The starting design is an 85-residue minibinder directed at an RNA-binding protein from Pseudodesulfovibrio sp., of which the target sequence may represent a single domain. Every structure and outcome described here is computed rather than measured.

Target sequence: MPIPRIAISIRQPWAALVVLGLKDIENRTWKIPQRRIGWRVLIHAGKEIDANALSHARQPLNQAAADLATAKGIAPETYWRLARRWPQAFELGAIVGSVVLLGCTEGSISPWANQTPGIRHWRLVSALPLDKVRPCAGALGFFDPNKPPRFAERQGALV

Starting design: MEEDLTKEEKKEIIKLLVRTQLDFLANGGNPYAEYYKLSPEASKKLEDLYEKLVKKYIEELENGEDVITPEIVKKIDEAYKEVMK

In silico complex, binder last:
Amino acid sequence: MPIPRIAISIRQPWAALVVLGLKDIENRTWKIPQRRIGWRVLIHAGKEIDANALSHARQPLNQAAADLATAKGIAPETYWRLARRWPQAFELGAIVGSVVLLGCTEGSISPWANQTPGIRHWRLVSALPLDKVRPCAGALGFFDPNKPPRFAERQGALV
Amino acid sequence: MEEDLTKEEKKEIIKLLVRTQLDFLANGGNPYAEYYKLSPEASKKLEDLYEKLVKKYIEELENGEDVITPEIVKKIDEAYKEVMK
Repeated sequence: MPIPRIAISIRQPWAALVVLGLKDIENRTWKIPQRRIGWRVLIHAGKEIDANALSHARQPLNQAAADLATAKGIAPETYWRLARRWPQAFELGAIVGSVVLLGCTEGSISPWANQTPGIRHWRLVSALPLDKVRPCAGALGFFDPNKPPRFAERQGALV
Repeated sequence: MEEDLTKEEKKEIIKLLVRTQLDFLANGGNPYAEYYKLSPEASKKLEDLYEKLVKKYIEELENGEDVITPEIVKKIDEAYKEVMK
């Protein structure tokens, strides 16, 4: 079977947390299409940084840093050095890694889950950052990062 | 899972999870490659492992177990390492 080459865009700093395996929930207003559950998808870091995340990032990051130090053997001091450099250190407009889409729920108790009613919690597993990021343009929804947007993808956006 | 998936839909998800993860590992963890090369012997081992894991997880699902959890990927990874050493 061919390995799928589809991507989804996530704003920094969340894209970095996702591909490092620190953030295992992606919050969306729509369900993972059923045919995409079980797929490995590329994570595209958008060109825009989520400014609200910078002001609130430390609470989820504090727990993630403790979890990372315990589970992955990364010293918390190393993580805090990265966190202090977040706006300057994050890759933008590029593929930064991949994850597997495990499923979609509304009832996640993860600290990463947005509790606003109607938000779908995409469960992400098997995160792996790329050694070298790959610059590319983003798009809405799932897209092929090796192809420019065409009528088929634009028609999906028009509908 | 809170979403109402049928048993048949869960079986298809299991097949995709196993296929996707085994192919990813066999391709050296490269999500971009559309192609990987295995010797005929390694290719047979990989396909036998696919069939074994799918059968195992579908049987667990039919026995009422919660199969589609974050742990499934770790189980696939461990099985791959054991078989494909």

The binder's first helix lies across a strand of the target, with binder Ile13, Leu17, Thr20 and Phe24 following the target from Ile37 to Arg40. In the loop after this helix, Pro31 and Tyr32 rest on target Leu42 and Leu130, and Glu34 forms a salt bridge with target Arg5. Further along the binder, Ile68, Pro70 and Val73 cover a patch made of target Leu102, Val125 and Ser126.

## Design 1: L5Y

With L5Y, in the binder's N-terminal loop, the design is predicted to bind better. Leu5 has no lasting contact with the target, whereas Tyr5 lies against target Ile37 and hydrogen-bonds to the backbone of target Cys104. Tyrosine probably suits the site because it offers both a nonpolar ring and a polar tip.

Contacts also shift elsewhere: binder Glu34 and Tyr36 gain backbone hydrogen bonds to target Ile3 and Met1, while binder Thr20 and Gln21 let go of target Arg40. The mutation is carried forward.

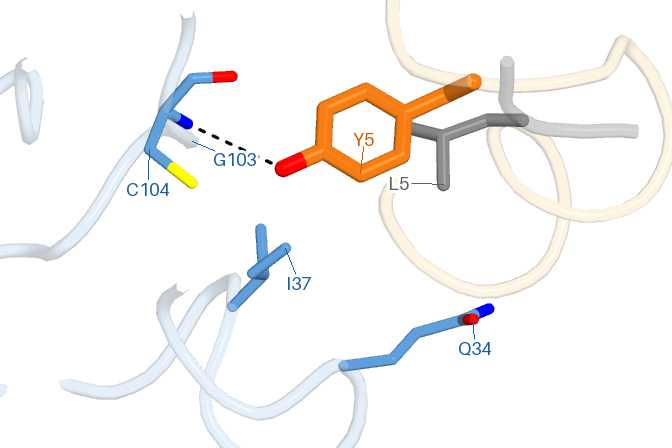
L5Y beside target Gln34, Ile37, Gly103 and Cys104, with the old side chain in gray, the new one in orange and the target's residues in blue. Each close-up shows one of several predicted models, with close polar atoms joined by dashes; the text goes by what most predictions agree on, which may be fewer bonds.

## Design 2: Y36L

Y36L, in the loop after the first helix, is predicted to be neutral. Binder Tyr36 touches target Met1 and Ile3 and shares a backbone hydrogen bond with Met1, and leucine holds none of these steadily. New contacts from binder Leu16 to target Gly38 and from binder Arg19 to target Met1 may offset the loss. The best design so far keeps Tyr36.

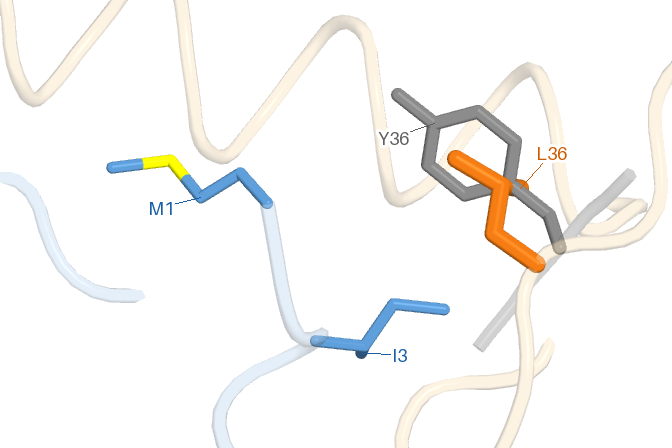
Y36L with target Met1 and Ile3.

## Design 3: E34K

The charge reversal E34K, in the same loop, makes the design less likely to bind, by the model. Binder Glu34 pairs with target Arg5 and bonds through its backbone to target Ile3, while lysine only grazes these residues and their neighbors. Binder Tyr32 also loses a backbone hydrogen bond to Arg5. Repulsion between lysine and arginine is a plausible cause, and the mutation is dropped.

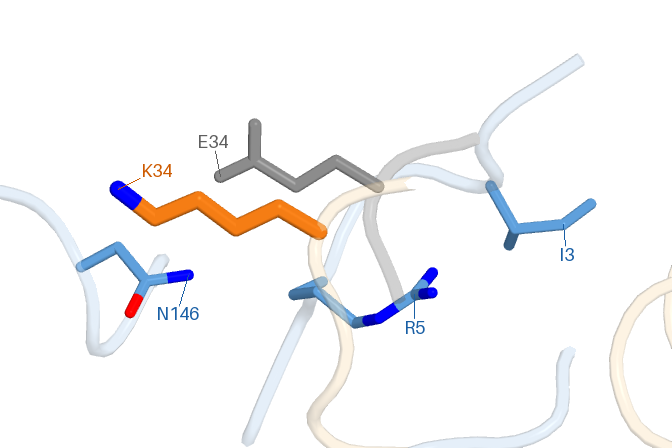
E34K near target Ile3, Arg5 and Asn146.

## Design 4: V73Y

The modelled interface deteriorates sharply with V73Y, in the binder's third helix. Valine sits against target Val100 and Ser126, but with tyrosine the binder can no longer be placed on the target with confidence. A space that fits a small, branched side chain probably has no room for an aromatic ring. Val73 stays.

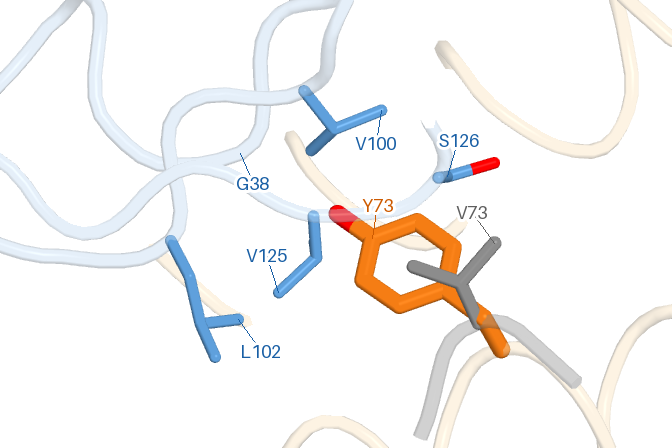
V73Y among target Val100, Leu102, Val125 and Ser126.

## Design 5: I13L

The design carrying I13L, in the first helix, is predicted to bind far worse. Binder Ile13 rests on target Ile37, and the leucine variant has no reliable bound arrangement to examine. Since the two side chains are isomers, the result suggests that shape matters here, down to where the chain branches. Isoleucine is retained.

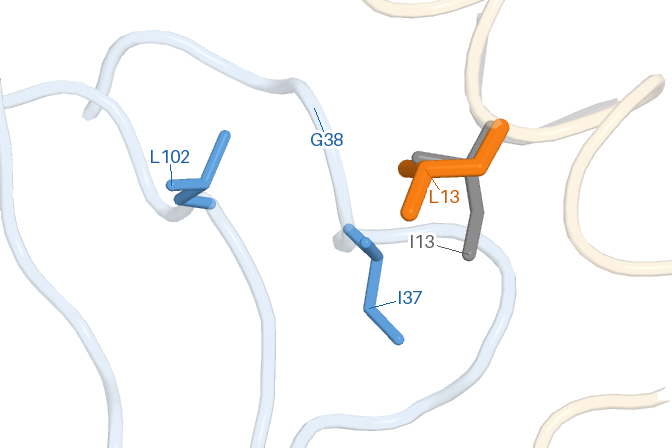
I13L with target Ile37, Gly38 and Leu102.

## Design 6: F24Y

F24Y, further along the first helix, is predicted to be strongly deleterious. The ring of binder Phe24 lies against target Arg40 and Leu128, and adding a hydroxyl leaves the position of the whole binder uncertain. The hydroxyl may crowd the site or be buried without a hydrogen-bonding partner. The mutation is discarded.

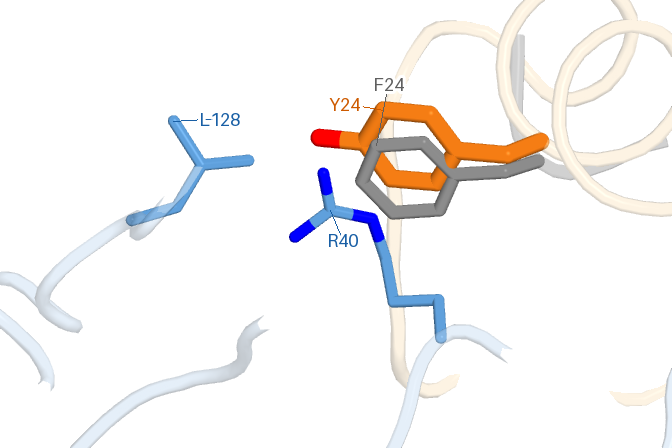
F24Y beside target Arg40 and Leu128.

## Design 7: T20N

With T20N, also in the first helix, the modelled interface improves. Binder Thr20 hydrogen-bonds to the backbone of target Gly38 and presses against Gly38 and Trp39. Asparagine keeps the hydrogen bond but gives up the packing, so the contacts alone do not explain the gain, although its amide may meet the backbone at a better angle. T20N joins L5Y in the best design so far.

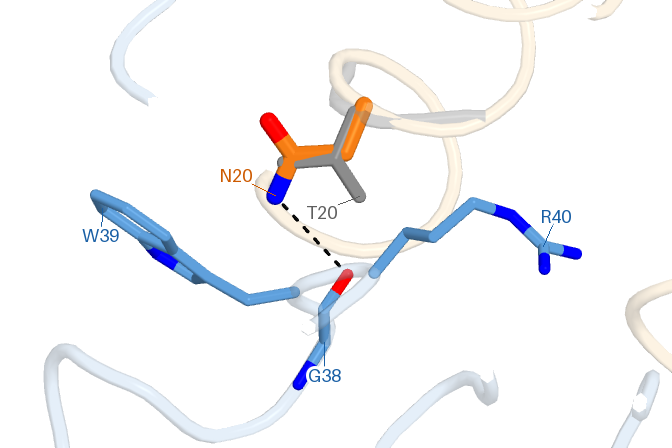
T20N alongside target Gly38, Trp39 and Arg40.

## Design 8: E34Y

The loop mutation E34Y gives a design that is predicted to bind worse. Tyrosine preserves the backbone bond to target Ile3, still leans on target Arg5, and adds hydrogen bonds to target Asp144 and Asn146. What it loses is the salt bridge to Arg5. Lysine loses this too, which suggests that the negative charge is worth more here than the added hydrogen bonds. Glu34 remains.

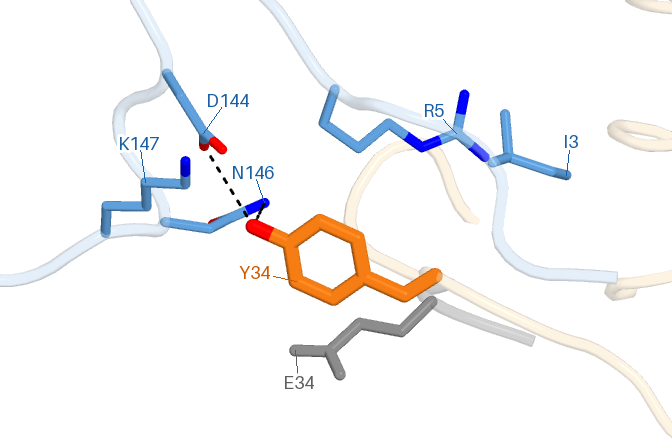
E34Y among target Ile3, Arg5, Asp144 and Asn146.

## Design 9: Y5H

Y5H, in the N-terminal loop, leaves the design about as likely to bind, by the model. Histidine gives up tyrosine's contacts with target Ile37, Gly103 and Cys104 and hydrogen-bonds to target Gln34 instead. Next to it, binder Asp4 gains a hydrogen bond to target Thr105. One set of contacts appears to stand in for the other, and the best design so far keeps Tyr5.

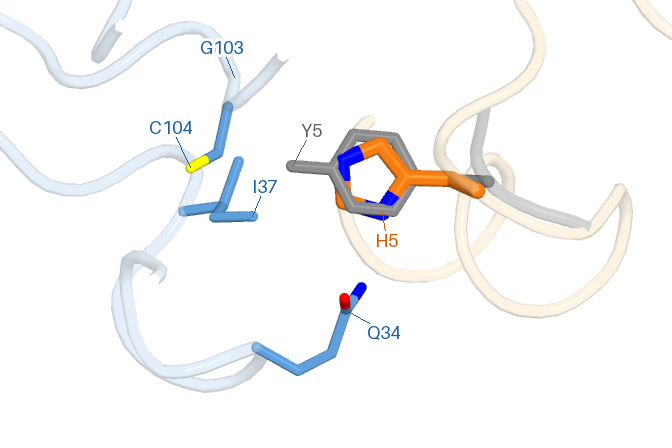
Y5H with target Gln34, Ile37, Gly103 and Cys104.

## Design 10: Y5M

At the same position, Y5M is predicted to be deleterious. Like the original leucine, methionine finds no stable hold on the target, and a new salt bridge from binder Glu2 to target Arg123 does not make up the difference. Taken together, the four residues tried here suggest that a ring able to hydrogen-bond serves better than a flexible nonpolar chain. Tyr5 stays.

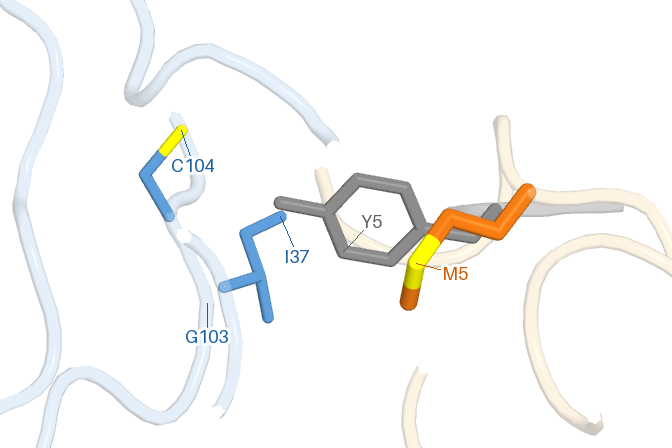
Y5M near target Ile37, Gly103 and Cys104.

## Design 11: F24L

With F24L, in the first helix, the design is far less likely to bind, by the model. Once the ring that meets target Arg40 and Leu128 is gone, no dependable complex emerges. Leucine is hydrophobic but lacks the broad, flat face that can lie along an arginine. As tyrosine also fares badly, the site seems to need an aromatic ring with no polar tip, and Phe24 is kept.

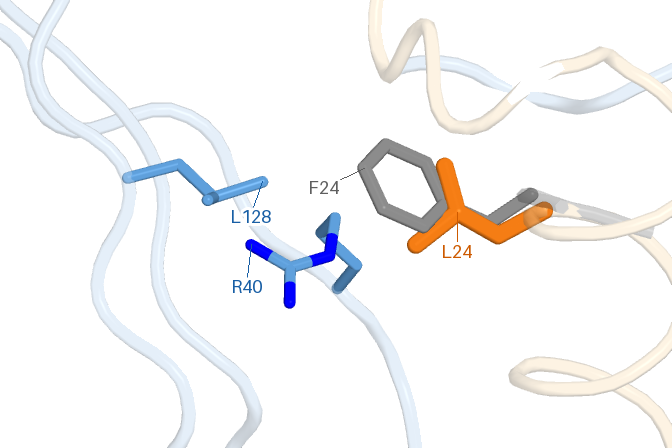
F24L with target Arg40 and Leu128.

## Design 12: I13V

The modelled interface deteriorates with I13V, in the first helix. Valine still touches target Ile37, and binder Glu9 gains a backbone hydrogen bond to target Gln34, but binder Tyr32 loses contact with target Leu42. Valine shares isoleucine's branching at the beta carbon, which may be why it does less harm than leucine, yet with one carbon fewer it probably fills the space less well. Ile13 remains.

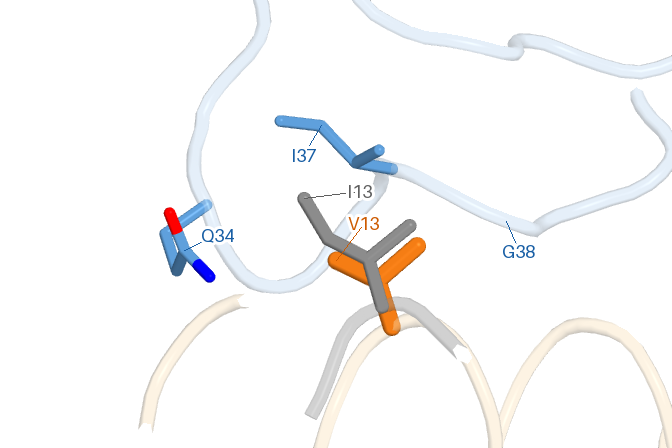
I13V beside target Gln34, Ile37 and Gly38.

## Design 13: P70D

P70D, in the loop before the third helix, is predicted to be neutral. Proline covers target Leu102 and Val125, whereas aspartate keeps Val125, leaves Leu102 and forms a salt bridge with target Arg123. The exchange of a nonpolar contact for a charge pair seems roughly even, and the mutation is not adopted.

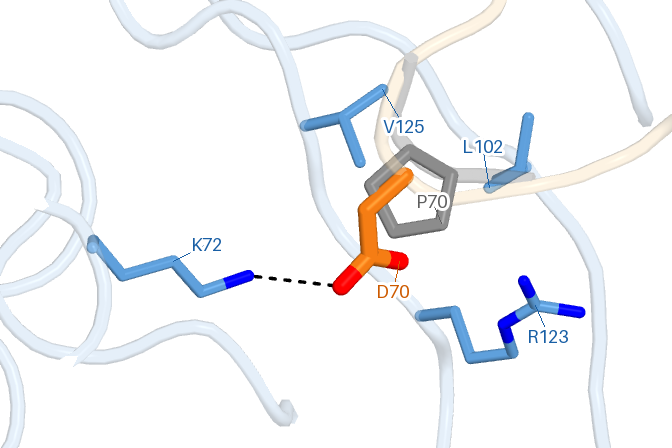
P70D near target Leu102, Arg123 and Val125.

## Design 14: L16N

L16N, in the first helix, is predicted to be beneficial. Binder Leu16 simply rests against target Arg35. Asparagine hydrogen-bonds to the backbone of target Arg35 and Ile37 and fits against Gly38 and Trp39. An amide can both donate and accept hydrogen bonds, which probably suits this stretch, where the target passes from helix to strand and backbone groups are available.

Nearby, binder Asn20 trades its hydrogen bond to target Gly38 for contact with Trp39. Binder Glu2 gains a salt bridge with target Arg123, and binder Glu9 a backbone hydrogen bond to target Gln34. L16N is carried forward with L5Y and T20N.

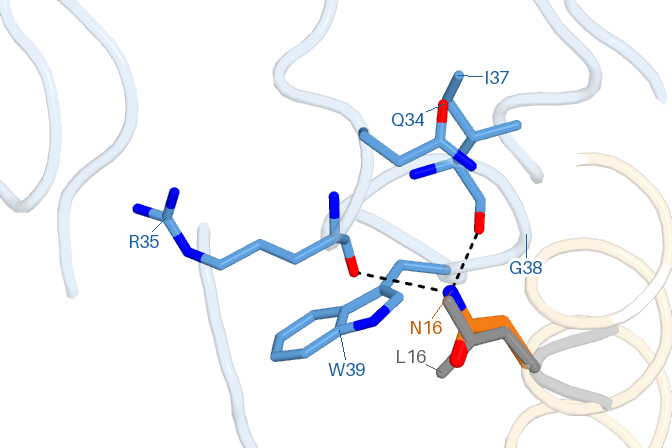
L16N with target Arg35, Ile37, Gly38 and Trp39.

## Design 15: Y36M

The modelled interface is about as good with the loop mutation Y36M as without it. Methionine keeps the backbone hydrogen bond to target Met1 and the contact with Ile3, but no longer packs against Met1. Binder Tyr35 now touches target Pro2, while binder Tyr32 loses its backbone hydrogen bond to target Arg5. Since leucine is also neutral here, the ring appears dispensable, though the best design so far retains it.

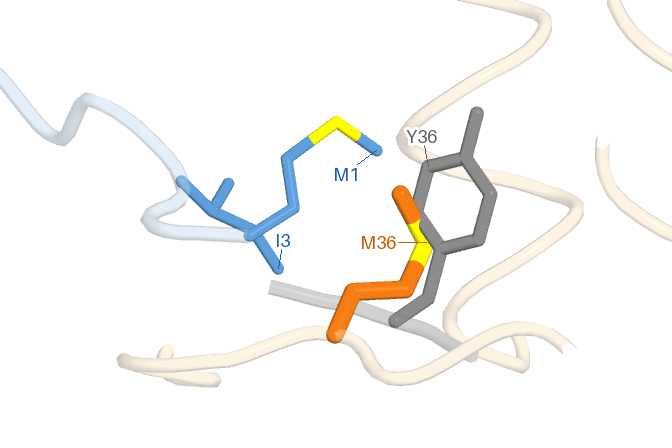
Y36M beside target Met1 and Ile3.

## Design 16: E2D

With E2D, near the binder's N-terminus, the design is predicted to bind about as well. Aspartate maintains the salt bridge with target Arg123 and adds packing and a backbone hydrogen bond to target Thr105. These additions bring no clear benefit, perhaps because a chain end is mobile and costly to hold still. Glu2 stays.

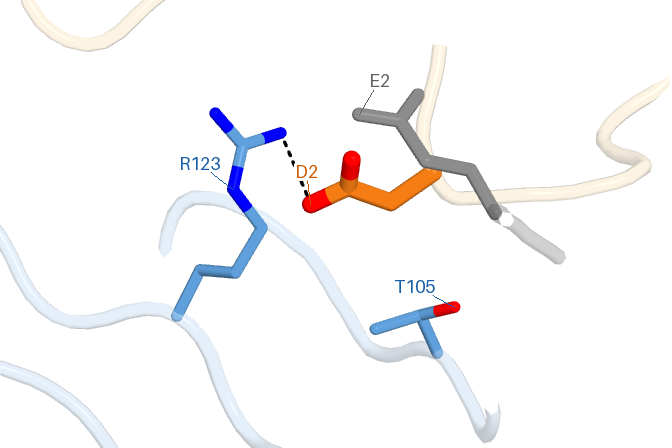
E2D with target Thr105 and Arg123.

## Design 17: E9D

E9D, early in the first helix, is predicted to be neutral. Binder Glu9 lies against target Gln34 and makes a backbone hydrogen bond with it, and aspartate likewise touches and hydrogen-bonds to that residue. Either length of acid seems able to reach this partner, and Glu9 is retained.

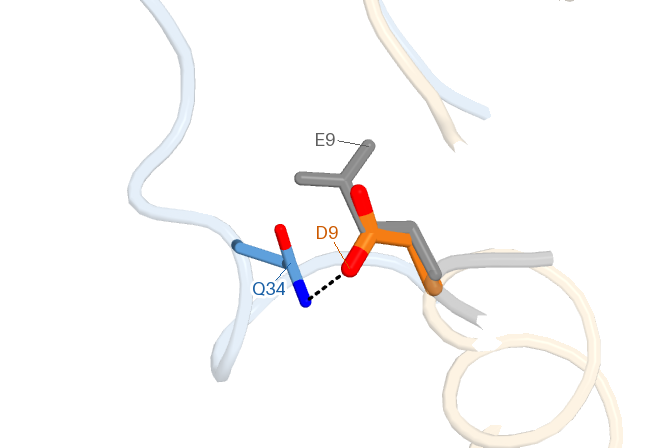
E9D next to target Gln34.

## What the predictions favor

The best design overall carries L5Y, L16N and T20N, and it is predicted to bind far better than the starting design, with a confidently modelled interface.

Final design: MEEDYTKEEKKEIIKNLVRNQLDFLANGGNPYAEYYKLSPEASKKLEDLYEKLVKKYIEELENGEDVITPEIVKKIDEAYKEVMK

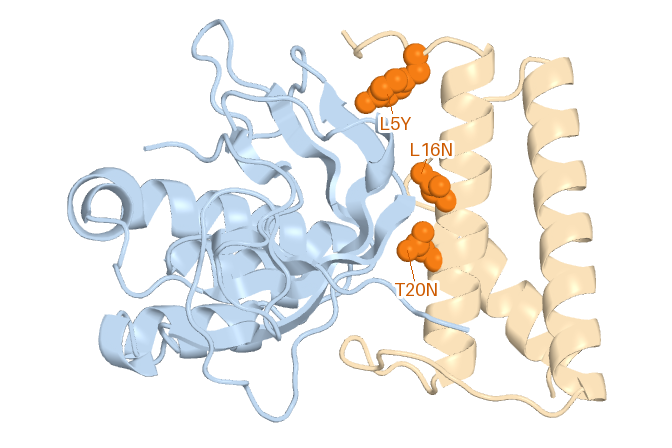
The whole final complex, with the target in pale blue, the binder in pale orange and the side chains that differ from the start as orange spheres.

The predictions favor a binder built on closely fitted nonpolar contacts: isoleucine at position 13 against target Ile37, phenylalanine at 24 against target Arg40 and Leu128, and a small side chain such as valine at 73 against target Val100 and Ser126. Around these, they favor polar groups that can reach the target's backbone. Asparagines at binder positions 16 and 20 suit the target from Arg35 to Trp39, and position 5 does best with a hydrogen-bonding ring, either tyrosine reaching target Cys104 or histidine reaching target Gln34. Glutamate is preferred at position 34, near target Arg5, although their salt bridge is not a steady feature of the final model.

Binder positions 2, 9, 36 and 70 tolerate the substitutions tried, with no predicted gain. The changes to avoid, by the model, are lysine or tyrosine at 34, a flexible nonpolar chain at 5, a bulky ring at 73, and even conservative replacements of Ile13 or Phe24.